# Designing a nanobody against a helical face of a DinB superfamily protein

An aspartate projects from a helix of the target, a DinB superfamily protein from unclassified Phycisphaerae, and places a negative charge beside a surface rich in alanine. The binder is a 126-residue nanobody, numbered sequentially rather than by an antibody convention. All structures here are models, and all effects on binding are predicted from them rather than measured.

Target sequence: MHIAKSGITGSFASLQAVLGQLADVLAALNDEQYVRQPVGVIDGSFGGHVRHCLDHCESLCRGAASGLIDYDQRERGTPVETSRTAALAAIASIERSLAALDDAALTLPLRVTTLLAGDRAAITSDSSLGRELAFVLSHTVHHYALLAAICRTLGVPTPARFGFAPSTISYLDSPACAR

Starting nanobody: QVQLQESGGGLVQAGGSLRLSCAASERTSSINKMGWFRQGPGKEREFAAAIFLEIGFTYYADSVKGRFTISRDNDKNTVYLQMNSLKPDDTAVYYCAAGKRYNFYLVNRPSVYDYWGQGTQVTVSS

Co-folded model of the target and the binder:
């Protein structure tokens, strides 16, 4: 519905870019590959890792609106884990929410609730939208490294440097590394 | 190689309607989005509308929202642009475009489209 306002120059563009990479990988998978349990590689299906990443991105977006984030609160039984099309729709929705944000939002104060052990102990910490963006980006890129491993076992191509941390990409592109 | 063929352009009075069509030369799973750009006299090419073929999500420039509707056929190889309540400012060459990558947040940028049609003229007389 909305055209992105921040474009490729705002801080939220980094998360938008990695979500676009995921959408392209999803387009290269079929439904069976999406839900397959990889034997001897890592725990969880491709779809399970995608749902986990998108839950975090959705929590970030809700936090930008409400001032509150609980990364452990999530809907159960959503089709994102089992349906490529549902995952693509969720990505599009998240990207629309991110496009409404600009760098002025990075200082927005947030409260973040986290389970420490089991399902009974929780703490609430002060944070900011910028700090949580960095966390969600790092979390997403970490899971992409796992997804890349799954894709290699499936023979499915991934975008160049899929799952690389931004600092790793910056180093590899630096003049010192090109020597 | 995907080739795009536009049709449906022409001359219409202000307030009228036209329907543009764009057919891809072959159905291919590598095309994820299709859209319409337009270039008016003395103006730069601008985004009008786009649709993501698998999920059906649509995007519109503010200047056409509520008046234009983009849609796709069941085989996802043809897209349509229904243009209602046409204004003289809608006069332009309309280009169909197709992209291999999603790029949701850049959907309005020509640079994220890999294939382009030759364009069809729409002229709205006052």

That aspartate, D24, meets R101 and Y102 of the binder's CDR3, and the loop continues across the site through F104, Y105 and L106. From CDR2, E54, I55 and F57 reach the target helix that carries R84, L88 and A92. Each mutant is built on and compared with the template, meaning the best design so far.

## 1. Y102F

Y102F, when placed in the template, shifts predicted binding unfavorably. The binder's Y102 lies against target A23 and L88 and makes a backbone hydrogen bond to D24. Phenylalanine keeps the ring, yet the mutant cannot be placed reliably on the target. The hydroxyl appears to matter, although the contacts do not show why.

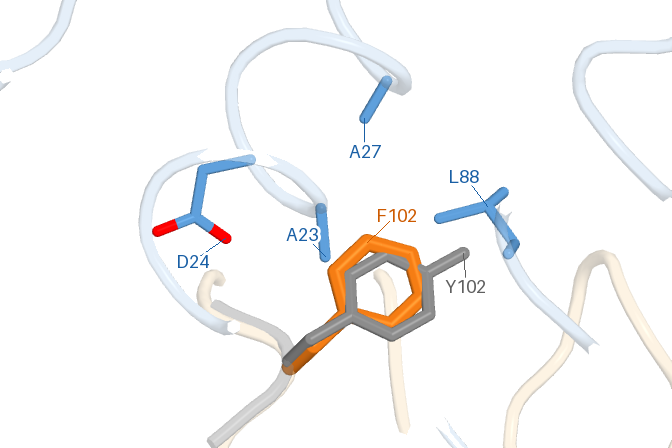
Y102F beside target A23, D24, A27 and L88, with the old side chain in gray, the new one in orange and target residues in blue. Only one of the repeated predictions is pictured each time, with dashes for its possible hydrogen bonds; the text goes by what most predictions agree on, which may be fewer bonds.

## 2. Y102K

The computed verdict on Y102K is strongly detrimental. A flexible, charged chain replaces the ring that covered target A23 and L88, and no dependable binding mode emerges. Lysine could in principle pair with target D24, but that possibility does not seem to make up for the lost packing.

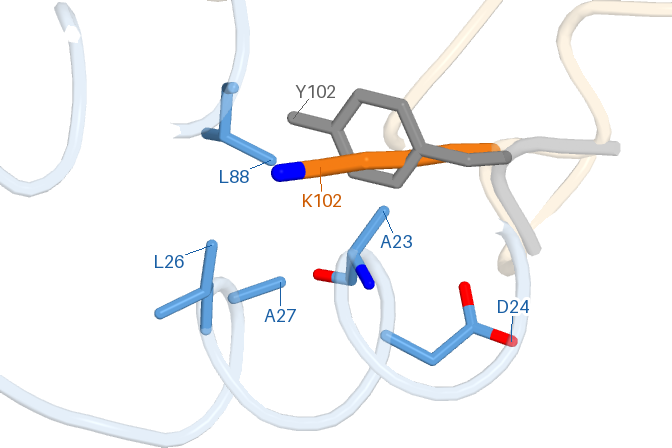
Y102K laid onto the template's pose, near target A23, D24, A27 and L88.

## 3. R101L

Following R101L, the nanobody is predicted to bind about as strongly as before. Arginine both rests against target D24 and forms a salt bridge with it, whereas leucine keeps only the packing. The bridge therefore seems to add little, as is common for ion pairs that compete with water. The template keeps R101.

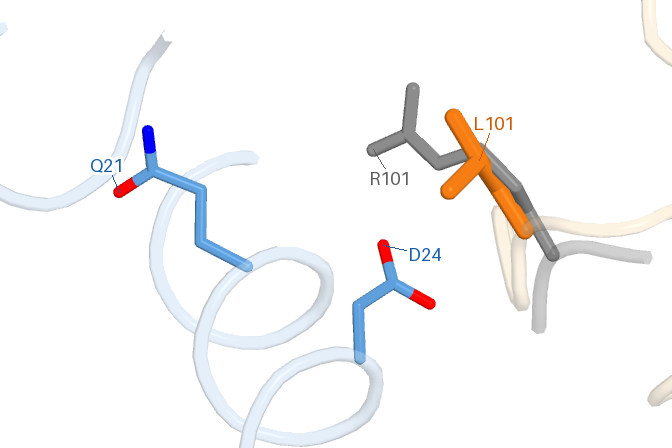
R101L beside target Q21 and D24.

## 4. I55L

Against the template, I55L loses heavily on predicted affinity. I55 in CDR2 touches target L88, and the leucine mutant has no well-defined placement. Because the two side chains match in size and are both hydrophobic, the likely cause is shape: isoleucine branches nearer the backbone and may fit this helix better.

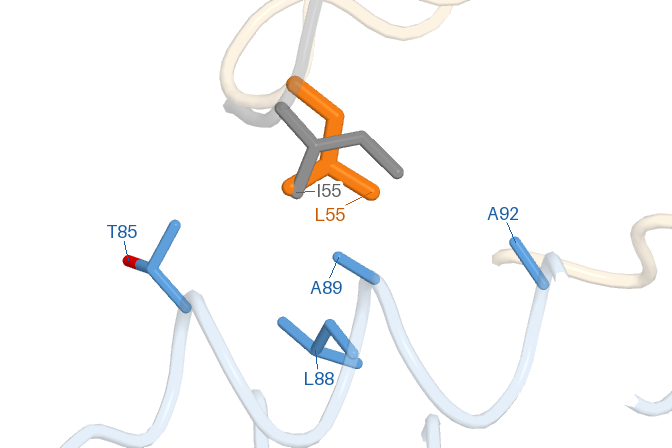
I55L facing target T85, L88, A89 and A92.

## 5. R101L/Y102G

Introducing R101L/Y102G shifts modelled binding sharply for the worse. The original pair engages target A23, D24 and L88, while the mutant's position is uncertain. Since R101L alone changes little, suspicion falls on the glycine, which removes the ring and loosens the backbone, though the edits may also interact.

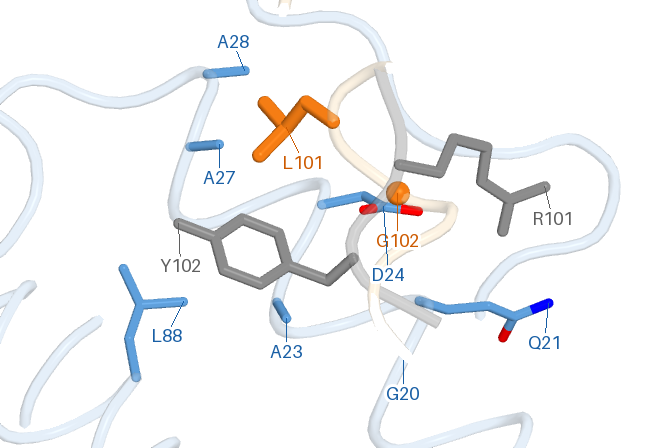
R101L/Y102G laid onto the template's pose, near target Q21, A23, D24 and L88.

## 6. N32T/R109V

For N32T/R109V, the predicted verdict is beneficial. N32 in CDR1 only grazes target A27, and T32 has no persistent partner. In CDR3, a faint contact between R109 and target G7 gives way to an equally faint one between V109 and target S6.

The new interactions arise elsewhere, at target R96, which gains a backbone hydrogen bond with binder T58 and packing from binder Y59. The benefit may thus be indirect, and it cannot be assigned to either edit alone. Both enter the template.

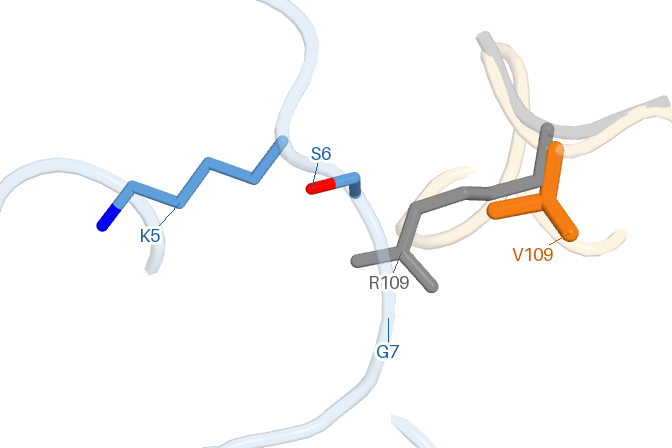
R109V near target K5, S6 and G7.

## 7. F57W/Y105T

After F57W/Y105T, the nanobody is expected to bind far more weakly. In the template, F57 covers target A89, A92 and R96, while Y105 lies on target I8, Q16 and A17 and makes a backbone hydrogen bond to E95. The mutant yields no trustworthy complex. Tryptophan may crowd the helix, or threonine may be too short to replace the ring; the pair does not separate these explanations.

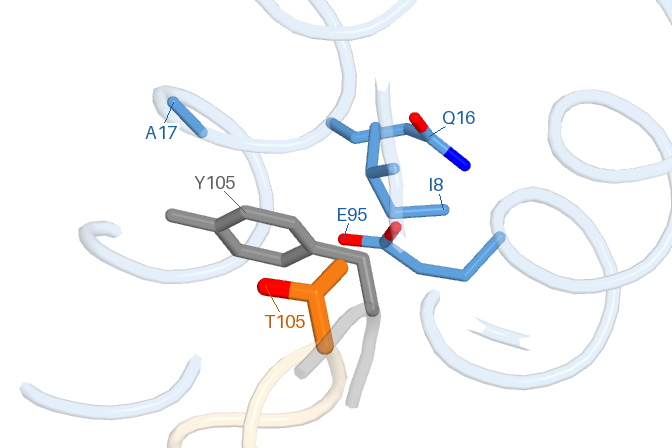
Y105T among target I8, Q16, A17 and E95.

## 8. N103P

N103P wins on predicted affinity by a wide margin. The asparagine has no lasting contact, whereas proline settles against target G20. Glycine leaves room on a helix surface for a compact ring, and proline may also stiffen CDR3 between its aromatic residues.

Binder Y102 now reaches target A27, and binder E54 and I55 both pack against target T85. E54 gives up a hydrogen bond to T85, and the contacts of binder T58 and Y59 with target R96 lapse. The edit is carried forward.

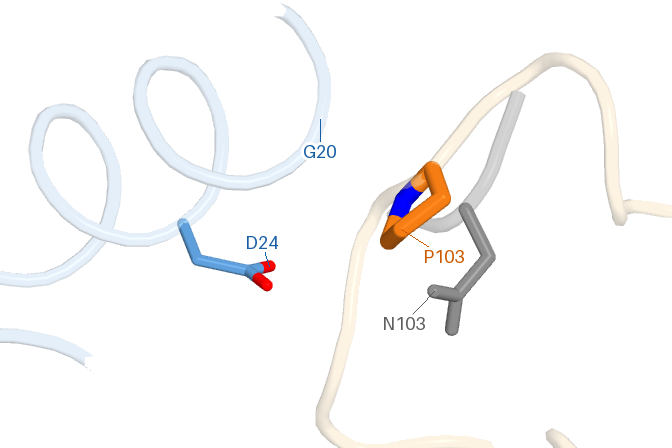
N103P beside target G20 and D24.

## 9. F104Y

F104Y, when placed in the template, shifts computed binding very unfavorably. F104 sits against target I91, A92 and E95, with a backbone hydrogen bond to E95, and the tyrosine mutant finds no convincing fit. A plausible reading is that this largely nonpolar spot offers an added hydroxyl neither room nor a partner.

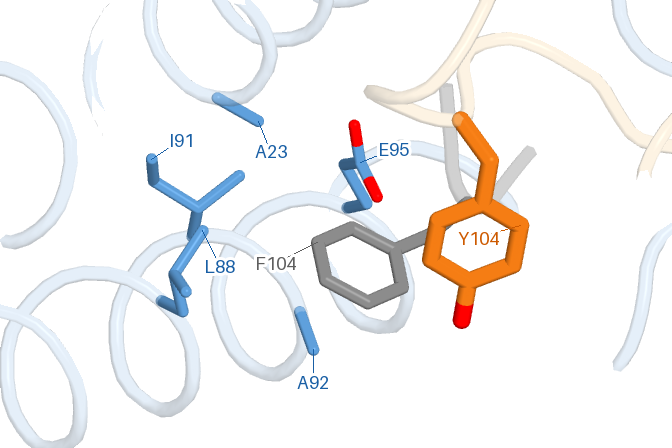
F104Y among target A23, L88, I91, A92 and E95.

## 10. Y102F

On the template containing P103, the predicted verdict on Y102F is strongly detrimental. The tyrosine here spans target A23, A27 and L88 and keeps its backbone hydrogen bond to D24. Removing the hydroxyl again leaves the complex ill defined, so the preference for tyrosine survives the change next door.

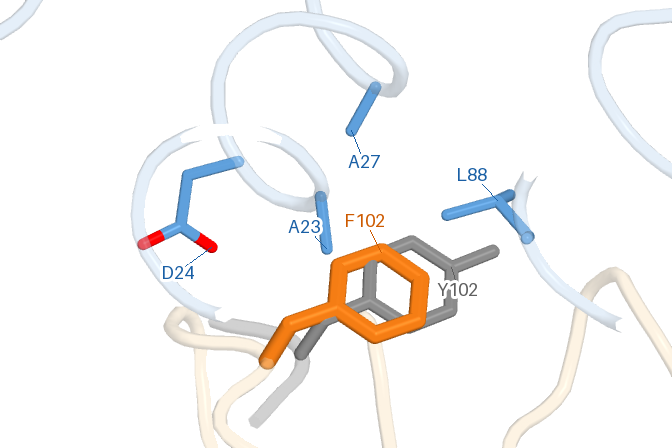
Y102F near target A23, D24, A27 and L88.

## 11. Y102F/P103S

Following Y102F/P103S, modelled binding is much weaker. F102 retains target A23 and L88 and the backbone hydrogen bond to D24 but loses A27, and S103 does not maintain the contact with target G20.

Elsewhere, binder I55 moves from target T85 to A89, and binder Y105 stops packing against target E95. Hydrogen bonds return between binder E54 and target T85 and between binder T58 and target R96. The pattern largely undoes the changes seen with N103P, but Y102F is harmful alone, so serine's share is unclear.

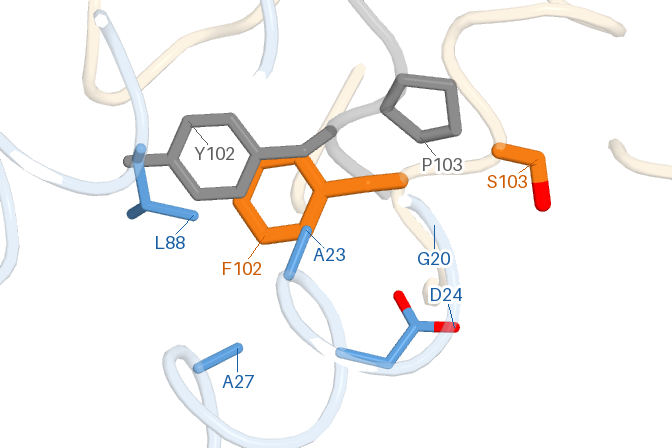
Y102F/P103S beside target G20, A23, D24, A27 and L88.

## 12. R101N/Y102K

Against the template, R101N/Y102K loses badly on predicted affinity. The edits replace the arginine resting on target D24 and the ring lying over A23, A27 and L88, leaving no reliable arrangement to inspect. The result agrees with Y102K alone and says little about asparagine.

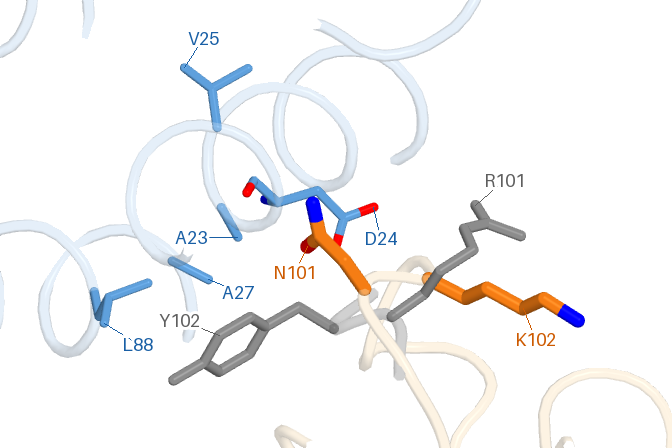
R101N/Y102K laid onto the template's pose, near target A23, D24, A27 and L88.

## 13. F57E

Placing F57E in the template shifts predicted binding favorably. Phenylalanine contacts target A89 and A92; glutamate keeps A92 and forms a salt bridge with target R96. Its methylene groups can still lie over the alanine while its carboxylate meets the arginine. This pairing seems to outweigh the loss of A89 and of the packing between binder N108 and target I3. E57 joins the template.

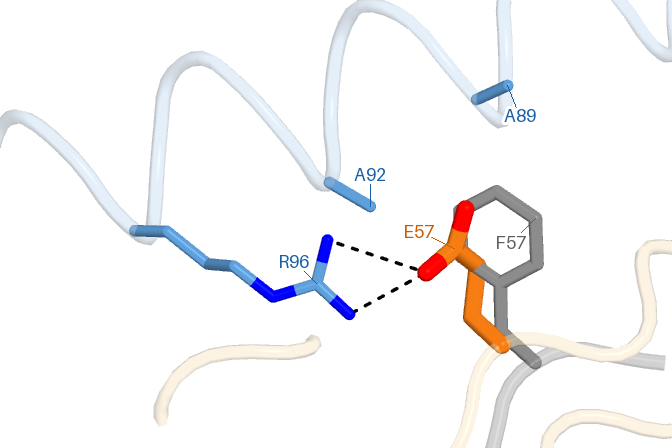
F57E facing target A89, A92 and R96.

## 14. Y102G/N108E

The computed verdict on Y102G/N108E is severely detrimental, and the mutant's binding mode is unresolved. N108 only brushes target I3 in the template, whereas Y102 covers target A23, A27 and L88. Loss of the ring is the likelier cause, although a cost from the new charge cannot be excluded.

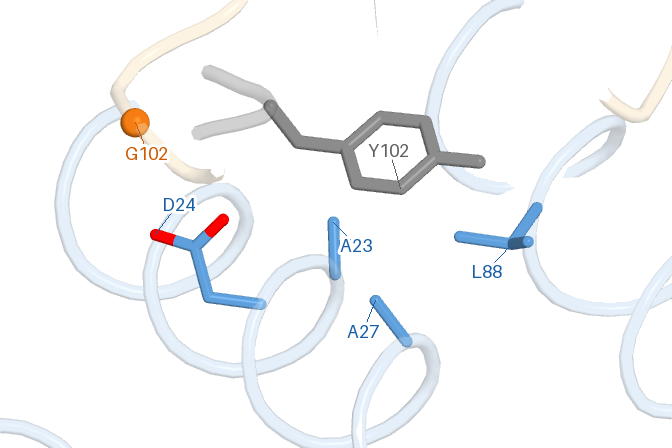
Y102G laid onto the template's pose, near target A23, D24, A27 and L88.

## 15. E54D

After E54D, the nanobody is predicted to bind much more weakly. E54 forms a salt bridge with target R84 and packs against T85. Aspartate carries the same charge on a chain one methylene shorter, and it keeps only a glancing contact with T85. Reach appears to be as important here as charge.

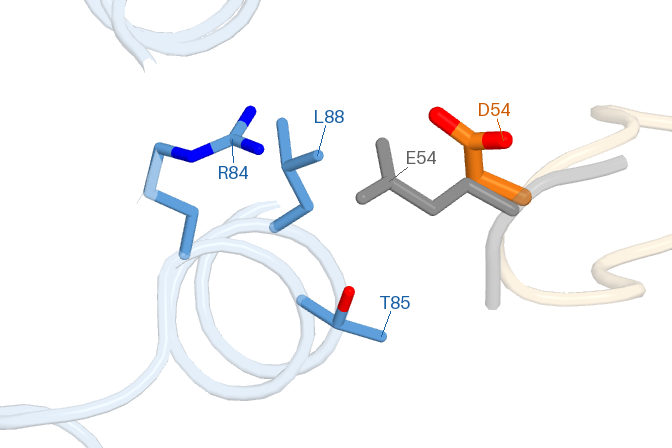
E54D beside target R84, T85 and L88.

## 16. Y102R

Y102R falls far behind the template on expected affinity. Tyrosine's packing on target A23, A27 and L88 is replaced by no credible alternative. Like lysine, arginine seems poorly matched to this nonpolar patch despite the nearby target D24, and the template keeps Y102.

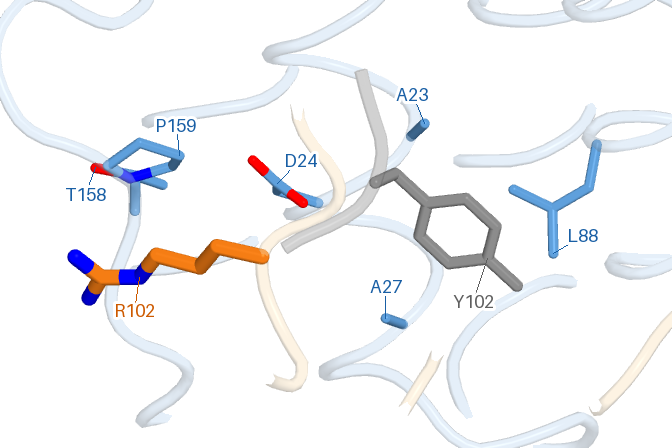
Y102R with target A23, D24, A27, L88, T158 and P159.

## The resulting design and the target's preferences

The best design is N32T/F57E/N103P/R109V. It is predicted to bind far better than the starting nanobody, and its interface is modelled with confidence.

Final sequence: QVQLQESGGGLVQAGGSLRLSCAASERTSSITKMGWFRQGPGKEREFAAAIFLEIGETYYADSVKGRFTISRDNDKNTVYLQMNSLKPDDTAVYYCAAGKRYPFYLVNVPSVYDYWGQGTQVTVSS

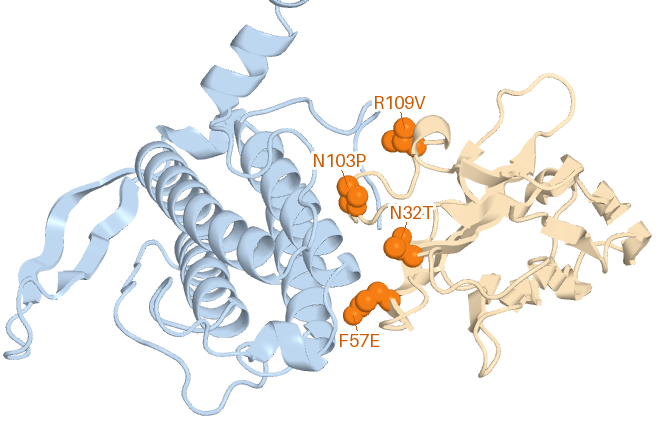
The whole final complex, with the target in pale blue, the binder in pale orange and side chains that differ from the start as orange spheres.

In CDR3, the predictions favor a run of rings fitted to the target's helices: tyrosine at 102 over A23, A27 and L88, proline at 103 over G20, and phenylalanine at 104 against I91, A92 and E95. Binder Y105 extends this surface to target I8, Q16 and A17, though it is never varied alone. Binder position 101 is more tolerant, accepting leucine in place of its salt-bridging arginine.

In CDR2, they favor isoleucine at 55 against target T85 and L88, flanked by glutamates at 54 and 57 that reach target R84 and R96. At the margins, binder T32 and V109 are favored as a pair.

The predictions argue against replacing the binder's Y102, even with a positive charge that might complement target D24. They also argue against seemingly conservative edits at the binder's close contacts: adding a hydroxyl at 104, moving the branch at 55 or shortening the acid at 54.